# Reshaping a nanobody against a bacterial glutaredoxin

The starting design is a 120-residue nanobody that sets its three binding loops, the CDRs, against a helix and neighboring strands of its target, a glutaredoxin family protein from Pseudomonadota.

Target sequence: MSLTSSPTPSGSDALQFLIYSRSYCHLCEDLRGALLAALGETAARVEMVDVDADAALVAQYDELVPVLMGCDREGRWVQLCHYHLDEAALRKFLASR

Starting nanobody: QVQLQESGGGLVQPGGSLRLSCTASESTAVIHGMGWYRQISGKERELVARIDTIIRRTDYSDSVKGRFTITRDNTKNTVYLQMNSLKRGDTAVYYCNANIQEKREQSDIWGQGTQVTVSS

Computed backbone of the complex, before any changes:
Amino acid sequence: MSLTSSPTPSGSDALQFLIYSRSYCHLCEDLRGALLAALGETAARVEMVDVDADAALVAQYDELVPVLMGCDREGRWVQLCHYHLDEAALRKFLASR
Amino acid sequence: QVQLQESGGGLVQPGGSLRLSCTASESTAVIHGMGWYRQISGKERELVARIDTIIRRTDYSDSVKGRFTITRDNTKNTVYLQMNSLKRGDTAVYYCNANIQEKREQSDIWGQGTQVTVSS
Repeated sequence: MSLTSSPTPSGSDALQFLIYSRSYCHLCEDLRGALLAALGETAARVEMVDVDADAALVAQYDELVPVLMGCDREGRWVQLCHYHLDEAALRKFLASR
Repeated sequence: QVQLQESGGGLVQPGGSLRLSCTASESTAVIHGMGWYRQISGKERELVARIDTIIRRTDYSDSVKGRFTITRDNTKNTVYLQMNSLKRGDTAVYYCNANIQEKREQSDIWGQGTQVTVSS
């Protein structure tokens, strides 16, 4: 999804997530679905990033995939959970935004 | 452990230019992004410019858009901040930050800070 087509609010205040993922990954799609369900109507950008396209990502994330990352107000990425949505971690992250 | 080496900075007249650089030492880390934050005396630290290397975004604060440019040299894990048309209000300590994943652990690494002073 391109940045210009997102319902995300402008500027650094927008909710942004990425999911380190792989092709043919049921857990990855399940994590994405759970995140979207937990966010409900809250506008957010969620980007799926294929770890196999980058050897450094494989080295750090291979056995952890899928990994949910959130972007804080200062533009830095924070790992929230992996494999399955941790709703408490997500809630804490949303409260700190 | 990743360390940041900063260089550049100094004293410049209004309208002048400076270039800051920041190099991350570790080559096996995933660098999610690198950038510059500044502390103006009496104010909270604020974002200046940042490159997100995974989703390939560049962000600037409104106060520096059109005057500052951040670029990255991927071969050296180095970012540069070209600061043109400097104003007295740009006087601050500038901190490099790298947001990394290493040994399966995420961290934020900060530089020591580089003084930029705009004064005639």

Numbering runs sequentially along each chain and follows no antibody scheme. Every structure and change in binding here is computed, and none is measured.

In CDR1, the binder's Val30 rests on the target's helix, while His32 reaches the target's Tyr20, Tyr61, Met69 and Trp77. CDR2 lies over the strands. CDR3 stretches from the target's Gln60 and Glu63 to its Arg76, and the framework meets its Glu74.

Each round makes one or more swaps in the binder and compares the result with the reference, the best design so far.

## The loops around the target's Trp77 and Gln60

Round 1 swaps threonine 28 to valine, aspartate 52 to leucine and asparagine 97 to glutamine. With these in place, the binder is predicted to underperform the reference. Asp52 hydrogen-bonds to the target's Trp77 and sits against it, whereas leucine only grazes Trp77 and Gly75. Val28 skims the target's helix, and Gln97 loses a faint contact with the target's Arg76. The binder's His32 and Tyr37 also give up hydrogen bonds, so the damage is spread out and no single swap can be blamed.

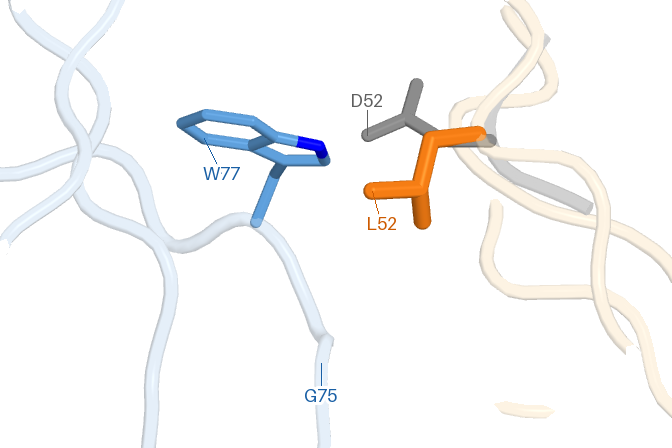
Aspartate 52 to leucine near the target's Gly75 and Trp77, with the old side chain gray, the new one orange and target residues blue. Dashes in these pictures mark polar contacts in a single prediction; some don't hold up in repeat predictions, and the text doesn't count them.

Round 2 takes histidine 32 to asparagine and asparagine 99 to glutamate. If both are made, binding is likely to be far poorer, and no reliable pose emerges. His32 hydrogen-bonds to the target's Tyr20 and Tyr61 while its ring nestles by Met69 and Trp77, a double job that asparagine may be too small for. Glutamate may also overshoot the target's Trp77 backbone, where Asn99 bonds.

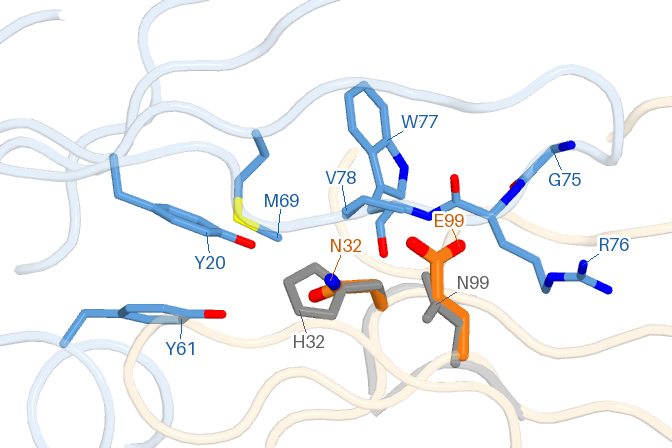
Histidine 32 to asparagine and asparagine 99 to glutamate, laid onto the reference pose near the target's Tyr20, Tyr61, Arg76 and Trp77.

Round 3 brings alanine 29 to asparagine, isoleucine 55 to phenylalanine and glutamine 101 to asparagine. The predicted consequence is a large loss. Ala29 has no lasting contact, but Ile55 lies against the target's Glu47 and Trp77, and Gln101 against its Gln60 and Tyr61. A bulky ring could crowd the first site and a shorter amide could fall short of the second, though the variant's position is too uncertain to tell.

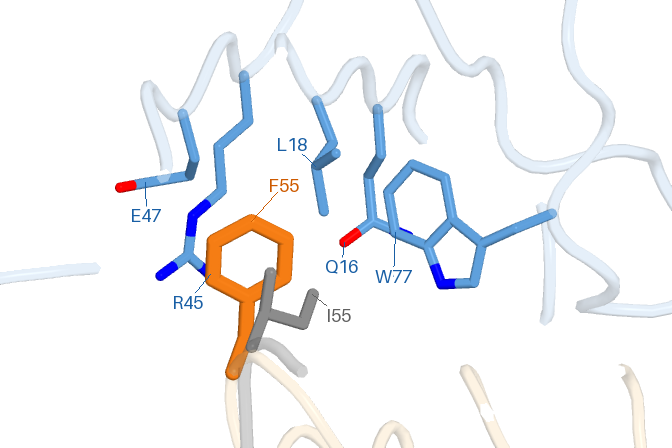
Isoleucine 55 to phenylalanine near the target's Leu18, Glu47 and Trp77.

Round 4 grafts glutamine 101 to tryptophan and glutamate 102 to isoleucine onto the reference. Its modeled grip loosens sharply, leaving no dependable placement. Glu102 only brushes the target's Gln60, so Gln101 has more contact to lose. Its slot beside the target's Gln60 and Tyr61 may suit a slender side chain of glutamine's length, although neither replacement is tried alone.

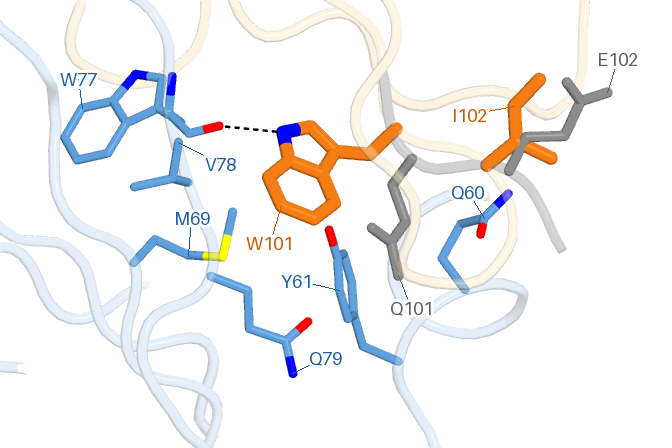
Glutamine 101 to tryptophan and glutamate 102 to isoleucine near the target's Gln60, Tyr61 and Trp77.

Round 5 swaps only asparagine 99 to aspartate. Modeling suggests that the binder loses affinity, and its pose becomes uncertain. Asn99 leans on the target's Arg76 and hydrogen-bonds to the Trp77 backbone. Aspartate keeps the shape and adds a charge that ought to suit arginine, so these contacts don't explain the loss.

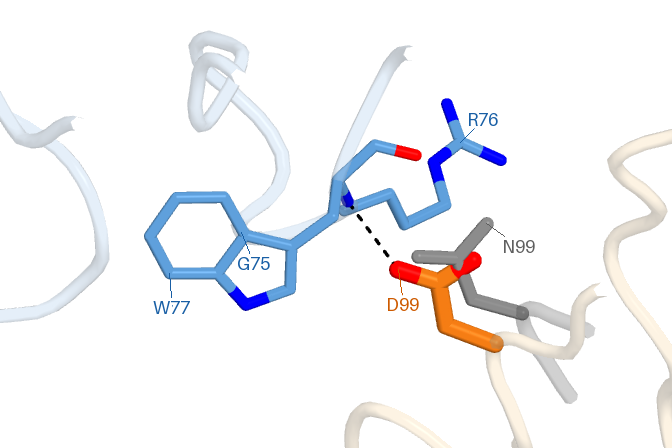
Asparagine 99 to aspartate beside the target's Gly75, Arg76 and Trp77.

## The rim and the aromatic center

Round 6 evaluates arginine 57 to alanine with arginine 104 to lysine. This binder is expected to bind more weakly than the reference. Alanine cannot make Arg57's hydrogen bond to the target's Gln16. Lysine keeps the charge that Arg104 pairs with the target's Glu63, but offers fewer ways to hydrogen-bond. Without a trustworthy pose, either could be responsible.

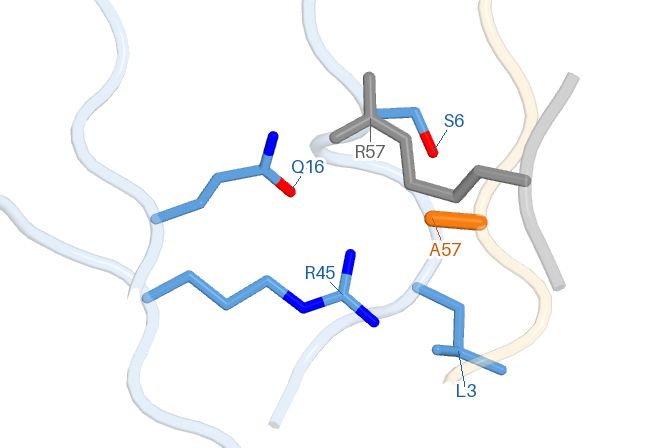
Arginine 57 to alanine near the target's Gln16 and Arg45.

Round 7 isolates threonine 28 to valine. With it in place, the binder is predicted to fall behind the reference, and it cannot be placed with confidence. Thr28 only grazes the target's Gln60, so direct contact explains little. The two side chains are similar in shape, which suggests that the hydroxyl matters, perhaps by facing water or steadying CDR1.

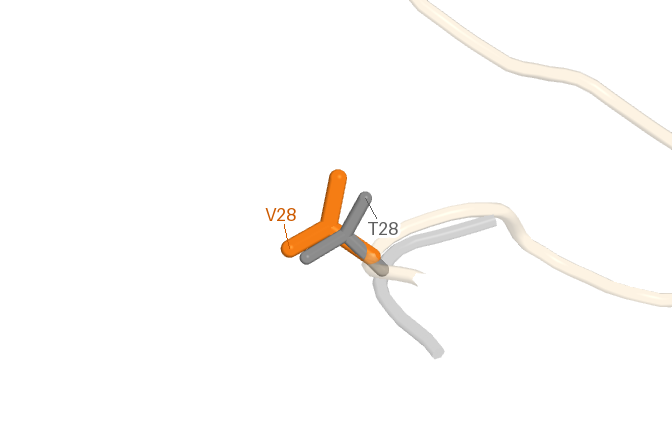
Threonine 28 to valine, with no target residue close enough to draw.

Round 8 pairs aspartate 52 to asparagine with aspartate 108 to proline. Binding is likely to be much poorer, with no clear pose. Asparagine could in principle keep Asp52's hydrogen bond to the target's Trp77. Proline cannot keep Asp108's salt bridge to the target's Arg76, and it constrains the CDR3 backbone, making it the likelier cause.

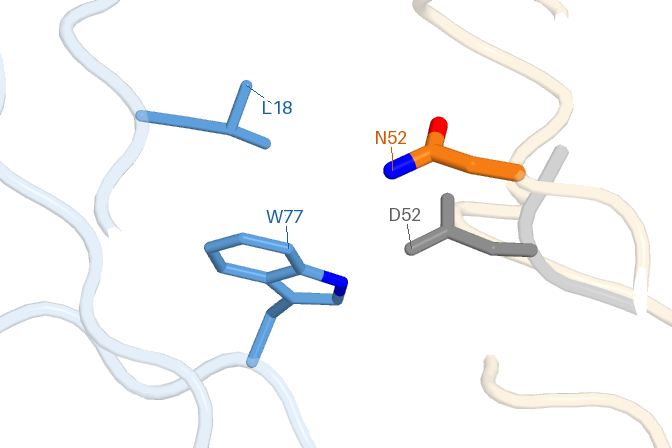
Aspartate 52 to asparagine near the target's Leu18 and Trp77.

Round 9 combines valine 30 to leucine, isoleucine 54 to proline and arginine 57 to leucine. The computed result is a steep drop, and the binder has no convincing position. Val30 fits against the target's Ala56, Leu57 and Gln60, where extra length may be awkward. Proline may distort CDR2 where Ile54 covers the target's Tyr20 and Val49, and leucine cannot replace Arg57's bond to the target's Gln16.

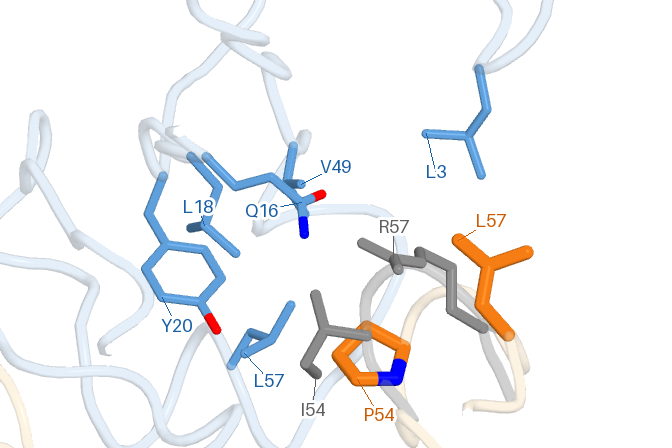
Isoleucine 54 to proline and arginine 57 to leucine, laid onto the reference pose near the target's Gln16, Tyr20 and Val49.

Round 10 grafts on arginine 57 to valine alone. The predicted grip loosens, and the pose is again in doubt. Valine has neither the reach nor the polar tip that Arg57 extends to the target's Gln16. Alanine and leucine also appear here in weaker designs, so this edge probably prefers a long, polar residue.

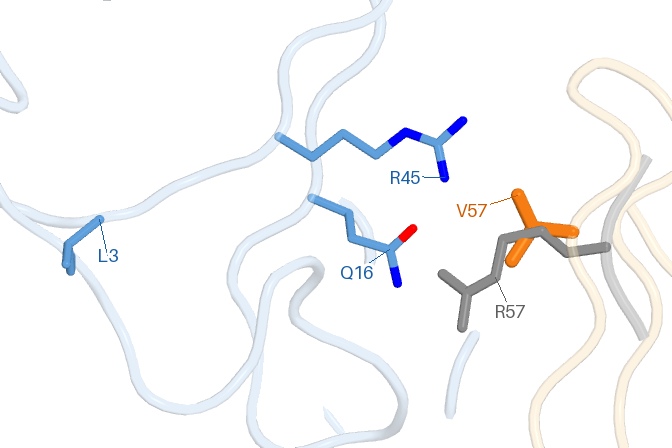
Arginine 57 to valine near the target's Leu3, Gln16 and Arg45.

Round 11 swaps histidine 32 to phenylalanine and aspartate 108 to lysine. Modeling suggests a large loss of affinity and yields no firm pose. Phenylalanine keeps a ring but cannot make histidine's hydrogen bonds to the target's Tyr20 and Tyr61. Lysine puts a positive charge where Asp108 pairs with the target's Arg76. Both could plausibly do harm.

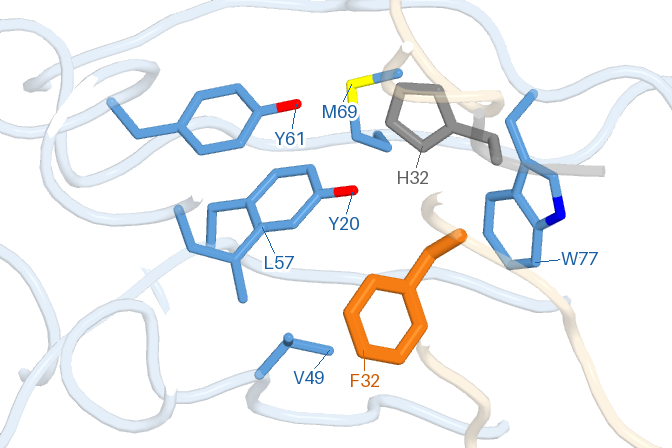
Histidine 32 to phenylalanine among the target's Tyr20, Tyr61, Met69 and Trp77.

## CDR2 and CDR3 along the target's strands

Round 12 evaluates isoleucine 54 to arginine with isoleucine 55 to valine. This binder is predicted to bind more strongly, and it becomes the reference. Like isoleucine, Arg54 touches the target's Val49, but it also reaches the target's Leu57 and forms a salt bridge with its Asp54. Arginine's greasy stem and charged tip seem well matched to such a mixed patch.

Val55 keeps the target's Glu47 and Trp77 and adds Leu18, while the binder's Arg57 moves its hydrogen bond from the target's Gln16 to the Gly75 backbone. The two swaps share the credit.

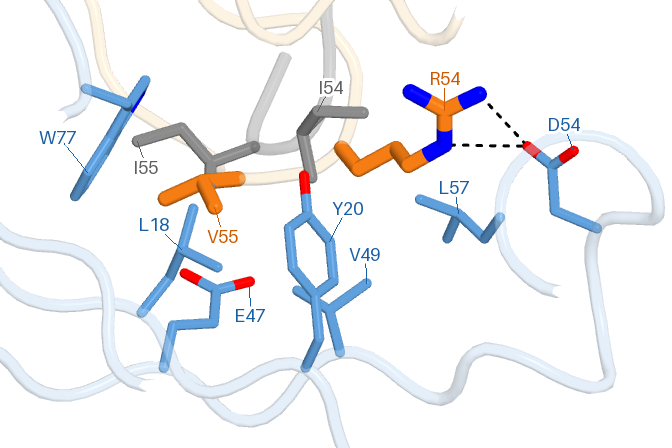
Isoleucine 54 to arginine and isoleucine 55 to valine near the target's Leu18, Val49, Asp54, Leu57 and Trp77.

Round 13 tries asparagine 99 to aspartate on this new reference. With it in place, the binder is predicted to perform far worse, and no pose can be trusted. Asn99 still meets the target's Arg76 and Trp77 backbone. One possibility is that the nearby charge of the binder's Asp52 makes another acid costly, but the contacts don't show this.

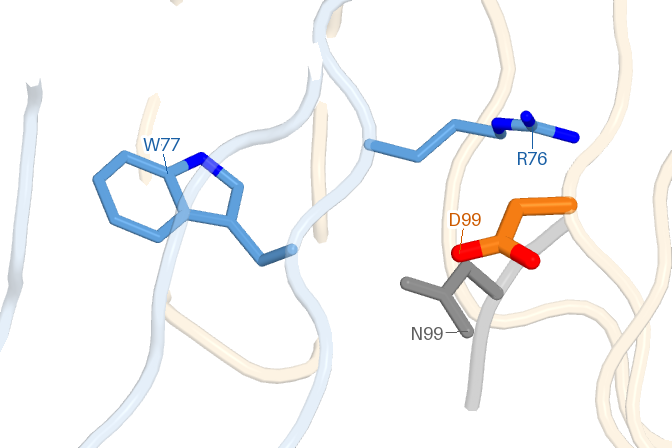
Asparagine 99 to aspartate beside the target's Arg76 and Trp77.

Round 14 swaps aspartate 52 to alanine. Binding is likely to be far better, and this design takes over as the reference. Alanine gives up the hydrogen bond to the target's Trp77 but stays against it. The binder's Leu47 now touches the target's Glu74, and Tyr37 bonds to that residue's side chain instead of its backbone. Arg54 loses the target's Val49, and Arg57 its Gly75 bond.

Burying a charge means stripping away water, which may cost more than one hydrogen bond repays. Small size may matter too, since the uncharged leucine and asparagine appear in weaker designs, albeit with other swaps.

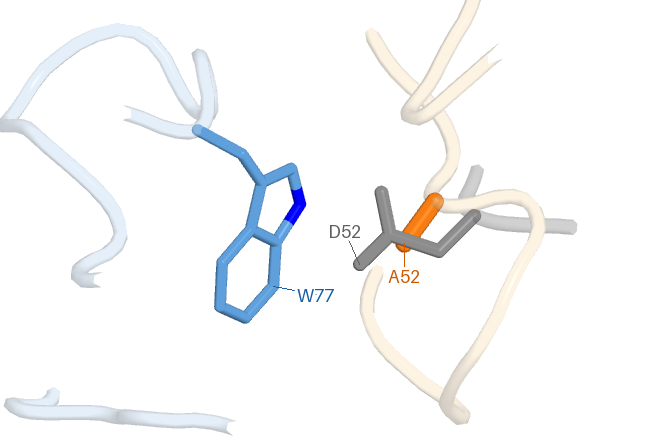
Aspartate 52 to alanine against the target's Trp77.

Round 15 applies asparagine 99 to aspartate to the Ala52 design. The prediction shows essentially no difference, so the reference stays. Either residue bonds to the target's Trp77 backbone. The binder's Arg57 gains a bond to the target's Ser12 backbone, while Gln106 loses one to its Gln79. A swap that was costly twice is now tolerated, which fits the idea that Asp52 made a second acid unwelcome.

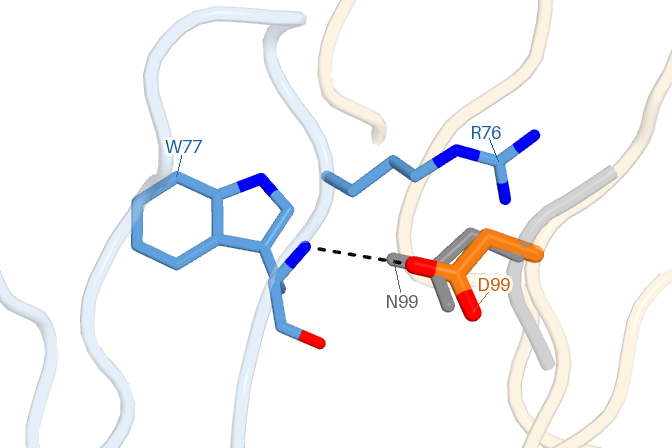
Asparagine 99 to aspartate in the Ala52 design, beside the target's Arg76 and Trp77.

Round 16 grafts on glycine 33 to serine, asparagine 99 to aspartate and lysine 103 to arginine. The modeled grip improves, and all three are kept. Gly33 has no lasting contact, whereas serine hydrogen-bonds to the target's Gly75 backbone. Asp99 keeps its Trp77 bond and settles against the target's Arg76, and Arg103 makes the same backbone bond to the target's Gln60 as lysine.

Elsewhere, Arg54 regains the target's Val49 but leaves Tyr20, Arg56 bonds through its backbone to the target's Gln16, and Gln106 loses its Gln79 bond. Asp99 alone is neutral, so Ser33 is an appealing explanation, though it is never isolated.

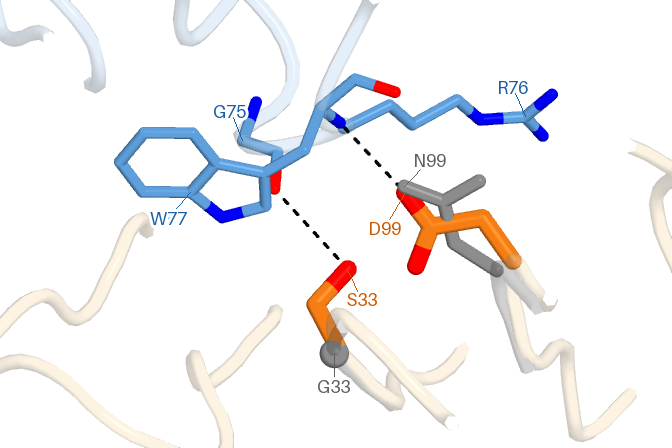
Asparagine 99 to aspartate and glycine 33 to serine near the target's Gly75, Arg76 and Trp77.

## The interface as a whole

The round 16 design is the best overall, carrying Ser33, Ala52, Arg54, Val55, Asp99 and Arg103. It is predicted to bind far better than the start, with a confidently modeled interface.

Final nanobody: QVQLQESGGGLVQPGGSLRLSCTASESTAVIHSMGWYRQISGKERELVARIATRVRRTDYSDSVKGRFTITRDNTKNTVYLQMNSLKRGDTAVYYCNADIQERREQSDIWGQGTQVTVSS

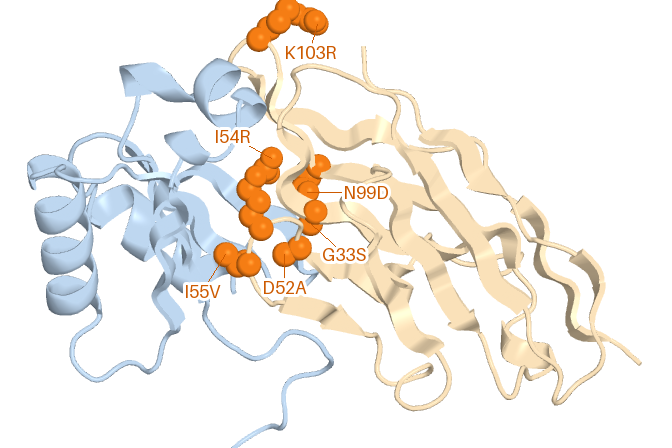
The final complex, with the target pale blue, the binder pale orange and the side chains that differ from the start as orange spheres.

The predictions favor a binder built around the target's Trp77, with small, nonpolar side chains at positions 52 and 55 and a hydrogen-bonding ring, histidine, at 32. Alanine at 52 is the clearest single gain. Arginine at 54 suits the target's Val49, Leu57 and Asp54, and a small hydroxyl at 33 can reach its Gly75 backbone.

Along the target's helix, the favored design keeps Thr28, Val30 and Gln101, with Arg104 facing the target's Glu63. It also keeps a long, polar residue at 57 and an acid at 108 opposite the target's Arg76. Asparagine or aspartate serves at 99 once position 52 is alanine.

The predictions argue against valine at 28 or 57 and against acids at both 52 and 99. Large aromatics at 55 or 101, prolines at 54 or 108, a positive charge at 108 and replacements for His32 also look best avoided, though that evidence comes only from combined swaps.